# Reading an antibody interface, mutation by mutation

The antibody covers a largely helical surface of an ABM domain-containing protein from Bacteroidota, where nonpolar side chains lie among polar and charged ones.

Target: METQTFMLLAEVTVLPEHLAEITALAKATLIPTLREPGCEIFVQTAKQDDPNTLIFFEVFSSEAANQLHLDAPYTQAFFAGVQGKLAQKPTMTLLHHL

Starting antibody Fv: VH: QVQLVQSGAEVKKPGSSVKVSCKASGGEFDNGSISWVRQAPGQGLEWMGWILPEHRLTNYAQKFQGRVIITADESSNTAYMELNSLKSEDTAVYYCAKLILSLKKTNGKDISEMEMIWGQGTMVTVSS VL: DIVLTQTPLSLPVSLGDQASISCRSSQSLESFFGQFSLHWYLQKPGQSPKLLIYKATNRQSGVPDRFSGSGSGTDFTLKISRVEAEDLGVYFCSQYNPGIPETFGAGTKLELK

Computed backbone of the complex, before any changes:
């Protein structure tokens, strides 16, 4: 039974008055996430045509590696910090390699 | 295995300050936070604040805002909690606690684990 | 702040009894991803707290399987299937989310009749 990579695209649309704050919270997660056991790719972007929509492309070595990331205090601080400040419910799209 | 060792008991006068240390030893790098929690004699647990050492990010309970300073020295793996303007109601055992997140392979499958390690506690007595 | 209400505050038992402790939160502890930030600790006299159950249902490594956690939303339960002498002490629930203030229940003293 081989552990499979866990690949996802997360989309977070921020209310404009909170964009600077939420962007700072997101940026604070970058370095510690890249140091996690099992984090393979972690890229933070925003849509060019809608900069209030943040896009995260993430690859973990396993679903458990993703769970470690979700439990991390900097990730939890980001989740708490975005509450009440999003324009819509965040989405997550699971992906696989071609 | 990570262990947290705190500085020794202190007796302080009202109006003074105390600085408690919490040294982490053993184990490998982790992504956890360091929290400070106190317990007055015969009472429950009261959260004071936490620090993310790598980012120098802190969050303090509102009750202690302006009186508490939480810091960390990554080179010595030591966190500090300083409480200023001490009052008799600050008499308590002060604990540090560290969140440990790990990835463990069991039967060929990765399992994410969460662990909270507590220091032994530091008694701080504030009396005239 | 999230308030955690534990019941009962005192739980007298005989060794071998089943024990059940309730923790109710003032608001849902469910995250966007269906996880619950509710944890259970045991504190024995003169000792620091020891984590037993994390995220409502997960036993920490080394915790005997006679301990189990359950619940969702606002209502959570810790059960001990057969109380042993080493289980005596004060049990706390807590909610731990580094982005918000951590809070603790008032405690449940598990003691011999």
């Amino acid at each position: 039974m081989e552990t499979q990579t866990f690949m996802l695209l997360a989309e977070v649309t921020v209310l404009p008055e909170h964009l600077a704050e939420i962007t700072a919270l997101a940026k604070a997660t970058l370095i510690p996430t890249l140091r996690e056991p099992g984090c393979e790719i972690f890229v933070q972007t925003a849509k060019q045509d809608d900069p209030n929509t943040l896009i995260f492309f993430e690859v973990f070595s396993s679903e458990a590696a993703n769970q470690l990331h979700l439990d991390a205090p900097y990730t939890q601080a980001f989740f708490a910090g975005v509450q009440g400040k999003l324009a819509q419910k965040p989405t997550m799209t699971l992906l696989h390699h071609l | 295995q990570v262990q947290l060792v705190q500085s020794g008991a202190e007796v302080k006068k009202p109006g003074s300050s105390v600085k408690v240390s919490c040294k982490a030893s053993g184990g490998e790098f982790d992504n956890g936070s360091i929290s400070w929690v106190r317990q007055a004699p015969g009472q429950g647990l009261e959260w004071m604040g936490w620090i993310l050492p790598e980012h120098r990010l802190t969050n303090y309970a509102q009750k202690f805002q302006g009186r508490v300073i939480i810091t960390a020295d990554e080179s010595s793996n030591t966190a500090y909690m300083e409480l200023n303007s001490l009052k008799s109601e600050d008499t308590a055992v002060y604990y540090c606690a560290k969140l440990i997140l790990s990835l463990k392979k069991t039967n060929g499958k990765d399992i994410s684990e969460m662990e909270m390690i507590w220091g032994q506690g530091t008694m701080v007595t504030v009396s005239s | 702040d999230i308030v955690l209400t534990q019941t009962p505050l005192s739980l007298p038992v005989s060794l071998g009894d089943q024990a059940s402790i309730s923790c109710r939160s003032s608001q849902s502890l469910e995250s966007f991803f269906g996880q619950f930030s509710l944890h259970w600790y045991l504190q024995k006299p003169g000792q620091s707290p020891k984590l037993l159950i994390y995220k409502a249902t997960n036993r920490q490594s080394g915790v005997p399987d006679r301990f189990s956690g359950s619940g969702s939303g606002t209502d959570f339960t810790l059960k001990i299937s057969r109380v042993e002498a080493e289980d005596l002490g004060v049990y706390f629930c807590s909610q731990y989310n580094p982005g918000i203030p951590e809070t603790f229940g008032a405690g449940t003293k598990l003691e011999l009749k």

Every structure and outcome here is a computed prediction, with no assay behind it. Numbering runs sequentially along each chain rather than following an antibody scheme, and numbered residues without a chain label belong to the target. Each step mutates the incumbent, the best design so far, and is compared with it.

## Step 1

How does heavy-chain p.Leu103Met/p.Lys105Ser/p.Lys109Gly fare?

It is predicted to be deleterious. In CDR-H3, methionine keeps leucine's contacts with target Ala64 and Ala65 but loses Pro37, so a branched side chain may fit better. Neither lysine had a firm contact to lose. Elsewhere, heavy-chain His55 loses its hydrogen bond to the Ala28 backbone.

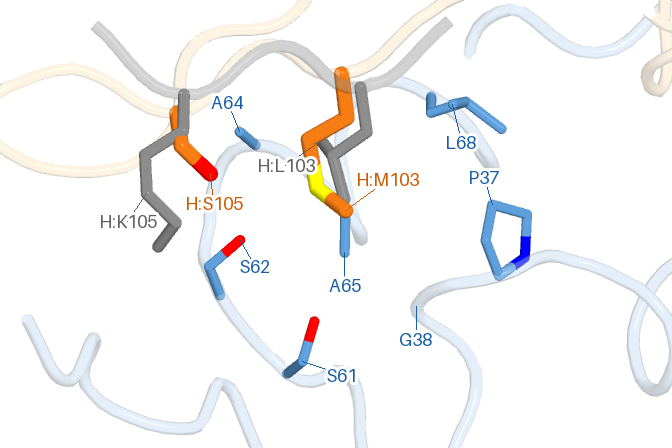
Heavy-chain p.Leu103Met/p.Lys105Ser near Pro37, Ala64 and Ala65, with old side chains gray, new ones orange and target residues blue. Only one of the repeated predictions is pictured each time, with dashes for its possible hydrogen bonds; a bond that most other predictions lack is treated as absent in the text.

## Step 2

What follows from heavy-chain p.His55Leu with light-chain p.Gln35Asn?

The pair is computed to be favorable and becomes the incumbent. In CDR-H2, histidine's bond to the Ala28 backbone and contact with Pro32 give way to leucine resting against Ala28 and Tyr74. This patch may prefer a nonpolar partner. The CDR-L1 asparagine only brushes Gln67 and Asp71, though its contribution cannot be separated.

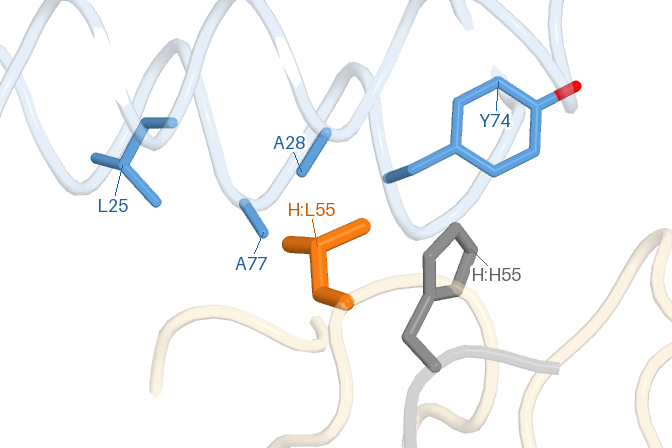
Heavy-chain p.His55Leu near Ala28 and Tyr74, with the old binder overlaid on the new pose.

## Step 3

What is the effect of heavy-chain p.Met114Arg with light-chain p.Phe33Tyr?

The prediction is deleterious. Methionine lay against Asp71, whereas arginine finds no stable partner despite its complementary charge. The CDR-L1 tyrosine keeps Leu70 and Phe79 but loses Met92, perhaps because its hydroxyl suits these greasy neighbors poorly.

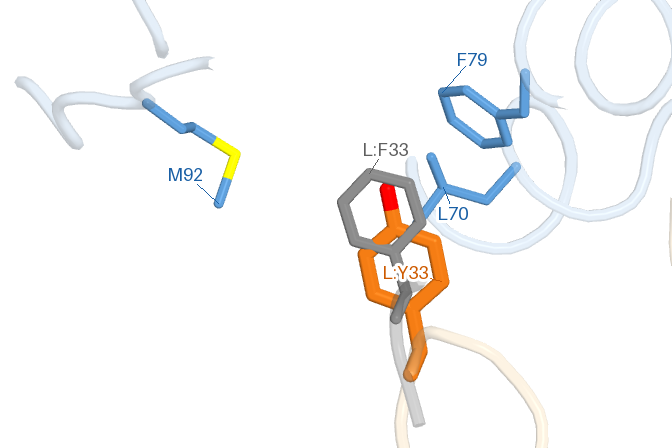
Light-chain p.Phe33Tyr beside Leu70, Phe79 and Met92.

## Step 4

Where does heavy-chain p.Asp110Glu with light-chain p.Glu30Leu/p.Ser37Tyr lead?

Predicted to be beneficial, all three are carried forward. The longer CDR-H3 glutamate keeps aspartate's hydrogen bond to Ser62 and also reaches Ser61. In CDR-L1, tyrosine touches and hydrogen-bonds to Asp71 and Gln76, which serine did not engage. Either gain could matter. Light-chain position 30 has no lasting contact before or after.

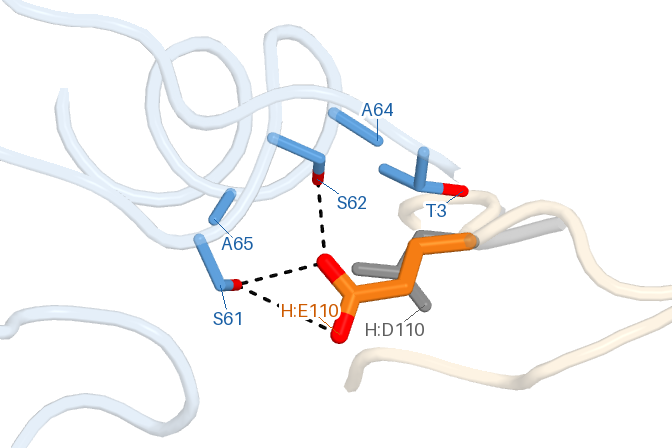
Heavy-chain p.Asp110Glu beside Ser61 and Ser62.

## Step 5

How does the interface respond to heavy-chain p.Leu101Asp/p.Ser112Gly?

The pair is computed to be strongly unfavorable, with no reliable binding pose. Leucine sat against Leu68, Asp71 and Ala72, and serine against Ala64 and Leu68. Aspartate would plausibly repel Asp71, while glycine could loosen CDR-H3.

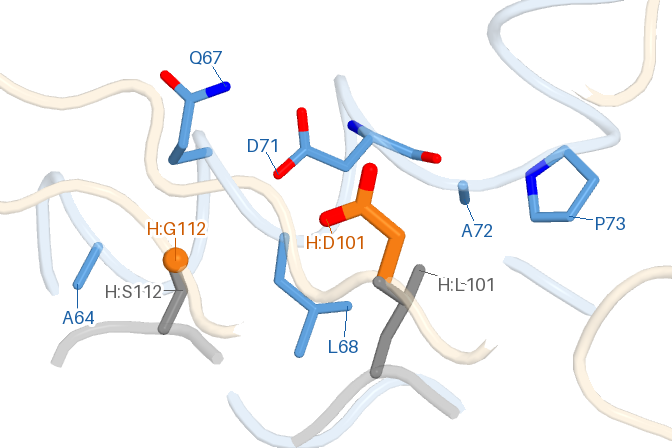
Heavy-chain p.Leu101Asp/p.Ser112Gly overlaid on the earlier design's pose, near Ala64, Leu68 and Asp71.

## Step 6

What comes of heavy-chain p.Glu54Val with light-chain p.Lys55Leu?

This combination is predicted to be deleterious. The CDR-H2 glutamate loses its salt bridge to Arg35, though valine keeps Pro32 and adds Tyr74. The CDR-L2 lysine loses its salt bridge to Asp71, which leucine merely grazes. Nonpolar contact apparently does not repay the lost charge pairing.

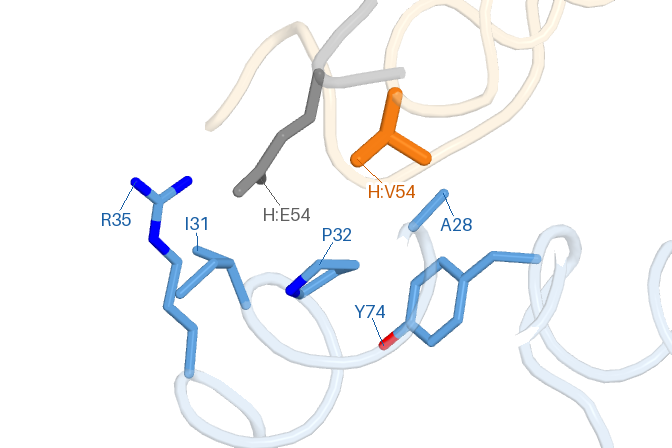
Heavy-chain p.Glu54Val among Pro32, Arg35 and Tyr74.

## Step 7

What happens with heavy-chain p.Ser33Ile/p.Leu101Tyr/p.Leu103Ile?

The computed effect is severely unfavorable, and the antibody cannot be placed with confidence. Serine bordered Pro73, while the leucines covered the patches around Leu68 and Pro37. Added bulk or altered branching may spoil the fit, but no single mutation can be blamed.

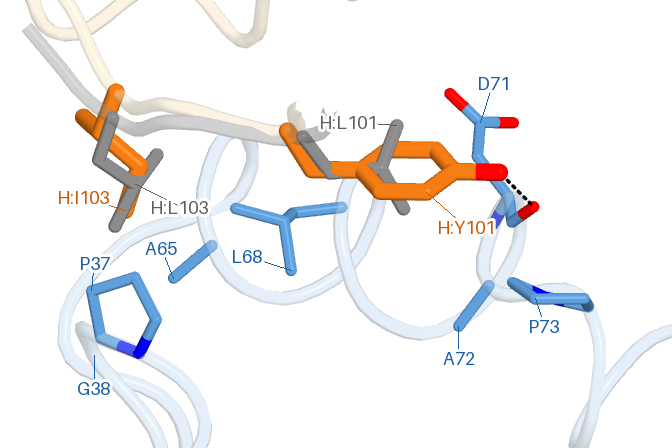
Heavy-chain p.Leu101Tyr/p.Leu103Ile near Pro37, Ala65, Leu68 and Asp71.

## Step 8

How does light-chain p.Phe32Tyr/p.Tyr37Leu compare?

It is computed to be unfavorable. The new tyrosine retains Pro90 and adds Phe79. The leucine, however, cannot replace the old tyrosine's hydrogen bonds to Asp71 and Gln76 and only skims the latter. Losing that polar anchor is the likelier cause.

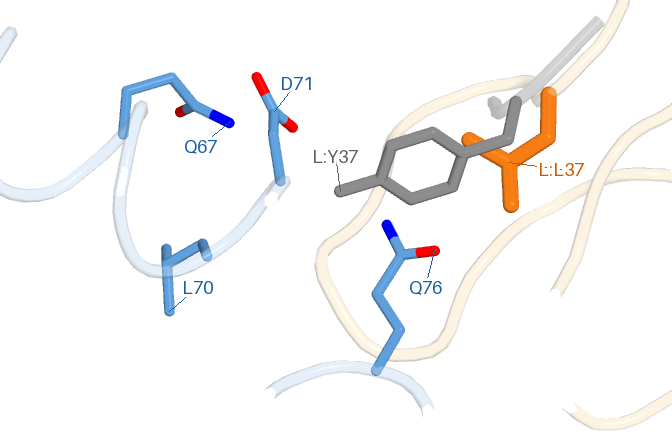
Light-chain p.Tyr37Leu near Asp71 and Gln76.

## Step 9

What does light-chain p.Phe33Asn/p.Pro98Phe/p.Gly99Pro do?

The set is predicted to be beneficial and forms the new incumbent. In CDR-L3, phenylalanine keeps Pro73, reaches Ala77 and bonds to Gln76 through its backbone, while proline settles against Ala80, which glycine scarcely met. Asparagine retains only Leu70, but neighboring light-chain Phe32 shifts from Pro90 onto Leu70, Gln76 and Phe79. Fuller coverage of this helical stretch may explain the gain.

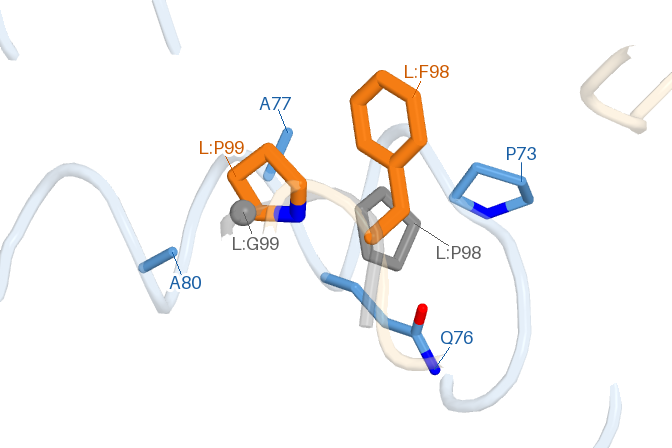
Light-chain p.Pro98Phe/p.Gly99Pro along Pro73, Gln76, Ala77 and Ala80.

## Step 10

What results from heavy-chain p.Ser33Leu/p.Leu52Ile with light-chain p.Ala56Val?

The prediction is neutral, so the incumbent stays. The CDR-H1 leucine meets Pro73 more fully than serine, while the CDR-H2 isoleucine keeps Pro73 but drops Tyr74. These changes may offset each other. Light-chain position 56 remains uninvolved.

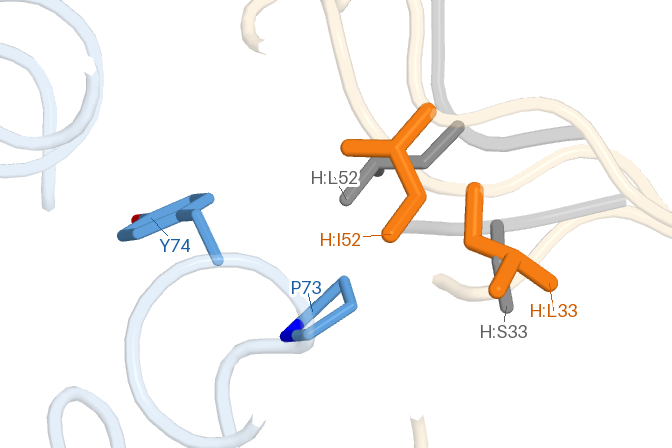
Heavy-chain p.Ser33Leu/p.Leu52Ile beside Pro73 and Tyr74.

## Step 11

What is the outcome of heavy-chain p.Leu101Tyr with light-chain p.Pro99Leu?

A strongly deleterious effect is predicted. Tyrosine keeps leucine's partners, adds Pro73 and bonds to the Asp71 backbone, and the light-chain leucine still touches Ala80. Yet heavy-chain Leu52 loses Tyr74, heavy-chain Leu99 loses Pro73, and light-chain Phe32 loses Leu70. The larger ring may gain its contacts by displacing others.

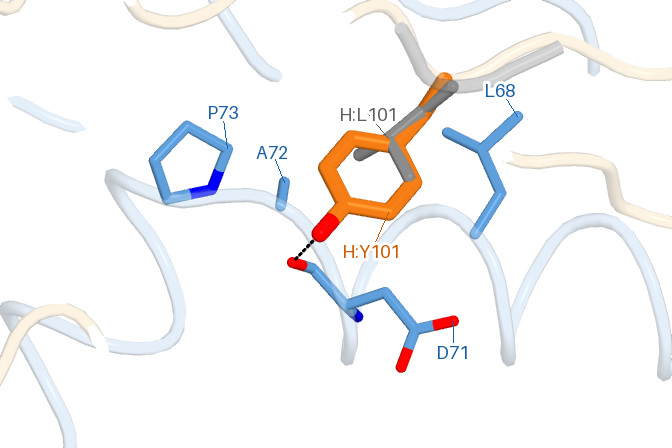
Heavy-chain p.Leu101Tyr among Leu68, Asp71, Ala72 and Pro73.

## Step 12

How does light-chain p.Asn33Tyr/p.Phe98Leu perform?

The pair is computed to be unfavorable. Tyrosine adds Phe79, but light-chain Phe32 loses Leu70 and Gln76, suggesting the rings compete. Leucine keeps Pro73 and the backbone bond to Gln76 but falls short of Ala77. Light-chain Asn97 also loses its bond to Gln76.

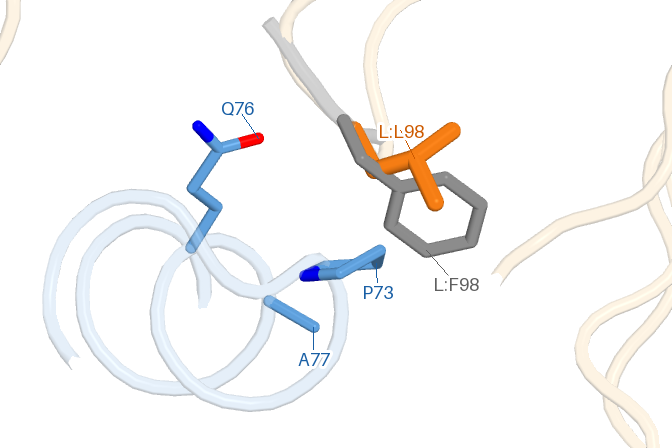
Light-chain p.Phe98Leu near Pro73, Gln76 and Ala77.

## Step 13

What follows from heavy-chain p.Ser33Leu/p.Met114Tyr?

The pair is predicted to be neutral and is not kept. Leucine again leans on Pro73, and tyrosine reaches Asp71, which methionine no longer steadily touches. Possibly offsetting this, heavy-chain Leu52 loses Tyr74 and light-chain Phe98 loses its backbone bond to Gln76.

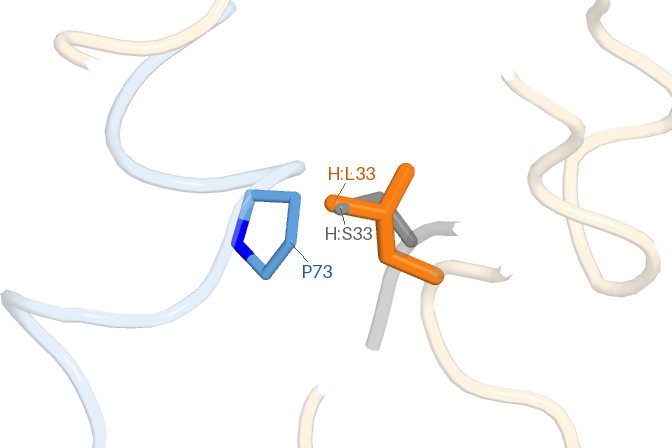
Heavy-chain p.Ser33Leu beside Pro73.

## Step 14

What is the effect of heavy-chain p.Gly32Asn/p.Leu52Ile?

The computed result is neutral, leaving the incumbent in place. Asparagine gives up glycine's faint contact with Pro73, and isoleucine again holds Pro73 without Tyr74. That particular contact with Tyr74 seems dispensable.

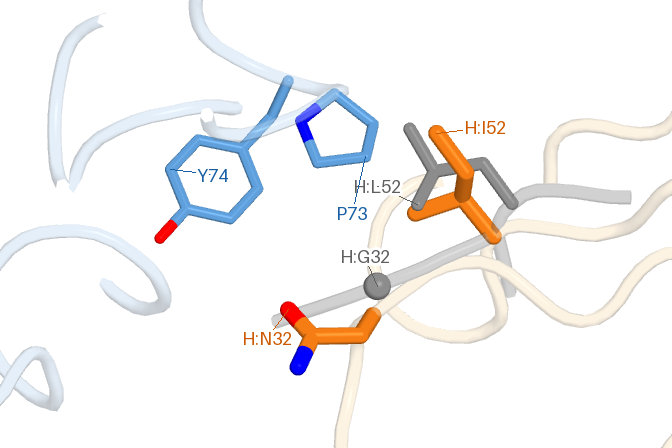
Heavy-chain p.Gly32Asn/p.Leu52Ile near Pro73 and Tyr74.

## Step 15

How does heavy-chain p.Met114Tyr with light-chain p.Phe32Trp fare?

This too is predicted to be neutral and is set aside. Tyrosine again meets Asp71. Tryptophan keeps Leu70 and Phe79, adds Thr75 and hydrogen-bonds to Gln76, while light-chain Asn97 loses its own bond there. Gln76 may simply be exchanging partners.

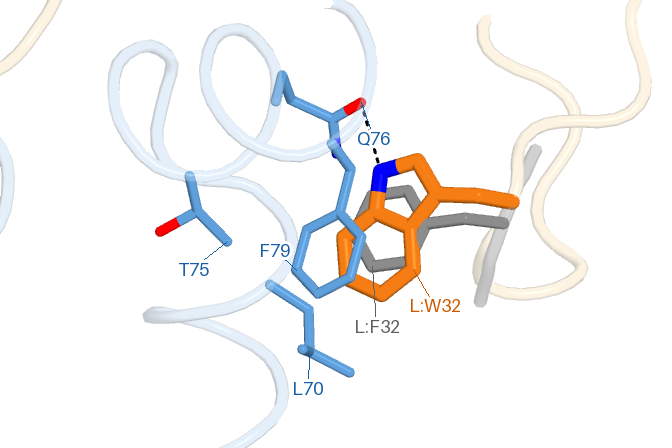
Light-chain p.Phe32Trp among Leu70, Thr75, Gln76 and Phe79.

## What this target wants

The best design combines the mutations of steps 2, 4 and 9. It has a confidently modelled interface and is computed to be far more favorable than the start.

Final antibody Fv: VH: QVQLVQSGAEVKKPGSSVKVSCKASGGEFDNGSISWVRQAPGQGLEWMGWILPELRLTNYAQKFQGRVIITADESSNTAYMELNSLKSEDTAVYYCAKLILSLKKTNGKEISEMEMIWGQGTMVTVSS VL: DIVLTQTPLSLPVSLGDQASISCRSSQSLLSFNGNFYLHWYLQKPGQSPKLLIYKATNRQSGVPDRFSGSGSGTDFTLKISRVEAEDLGVYFCSQYNFPIPETFGAGTKLELK

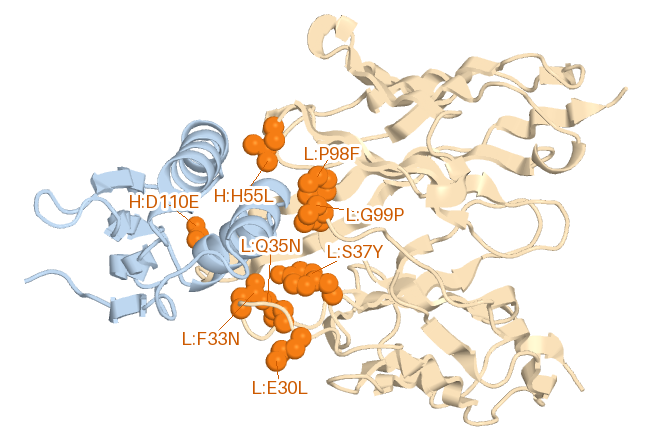
The final complex, with the target pale blue, the binder pale orange and side chains that differ from the start as orange spheres.

Although no mutation is tested alone, the predictions favor well-fitted nonpolar side chains: heavy-chain Leu101 against Leu68, Asp71 and Ala72, heavy-chain Leu103 against Pro37, Ala64 and Ala65, and heavy-chain Leu55 against Ala28 and Tyr74. They also favor light-chain Phe98 and Pro99 along the stretch from Pro73 to Ala80, and an aromatic ring at light-chain position 32, with a small neighbor, facing Leu70 and Phe79.

For polar sites, they favor light-chain Tyr37 and Lys55 at Asp71, and heavy-chain Glu110 at Ser61 and Ser62. They disfavor stripping those partners from Asp71, placing tyrosine at light-chain position 33 and, above all, replacing heavy-chain Leu101 with an acidic or bulky residue. Extra contacts bring little predicted benefit when they displace existing ones.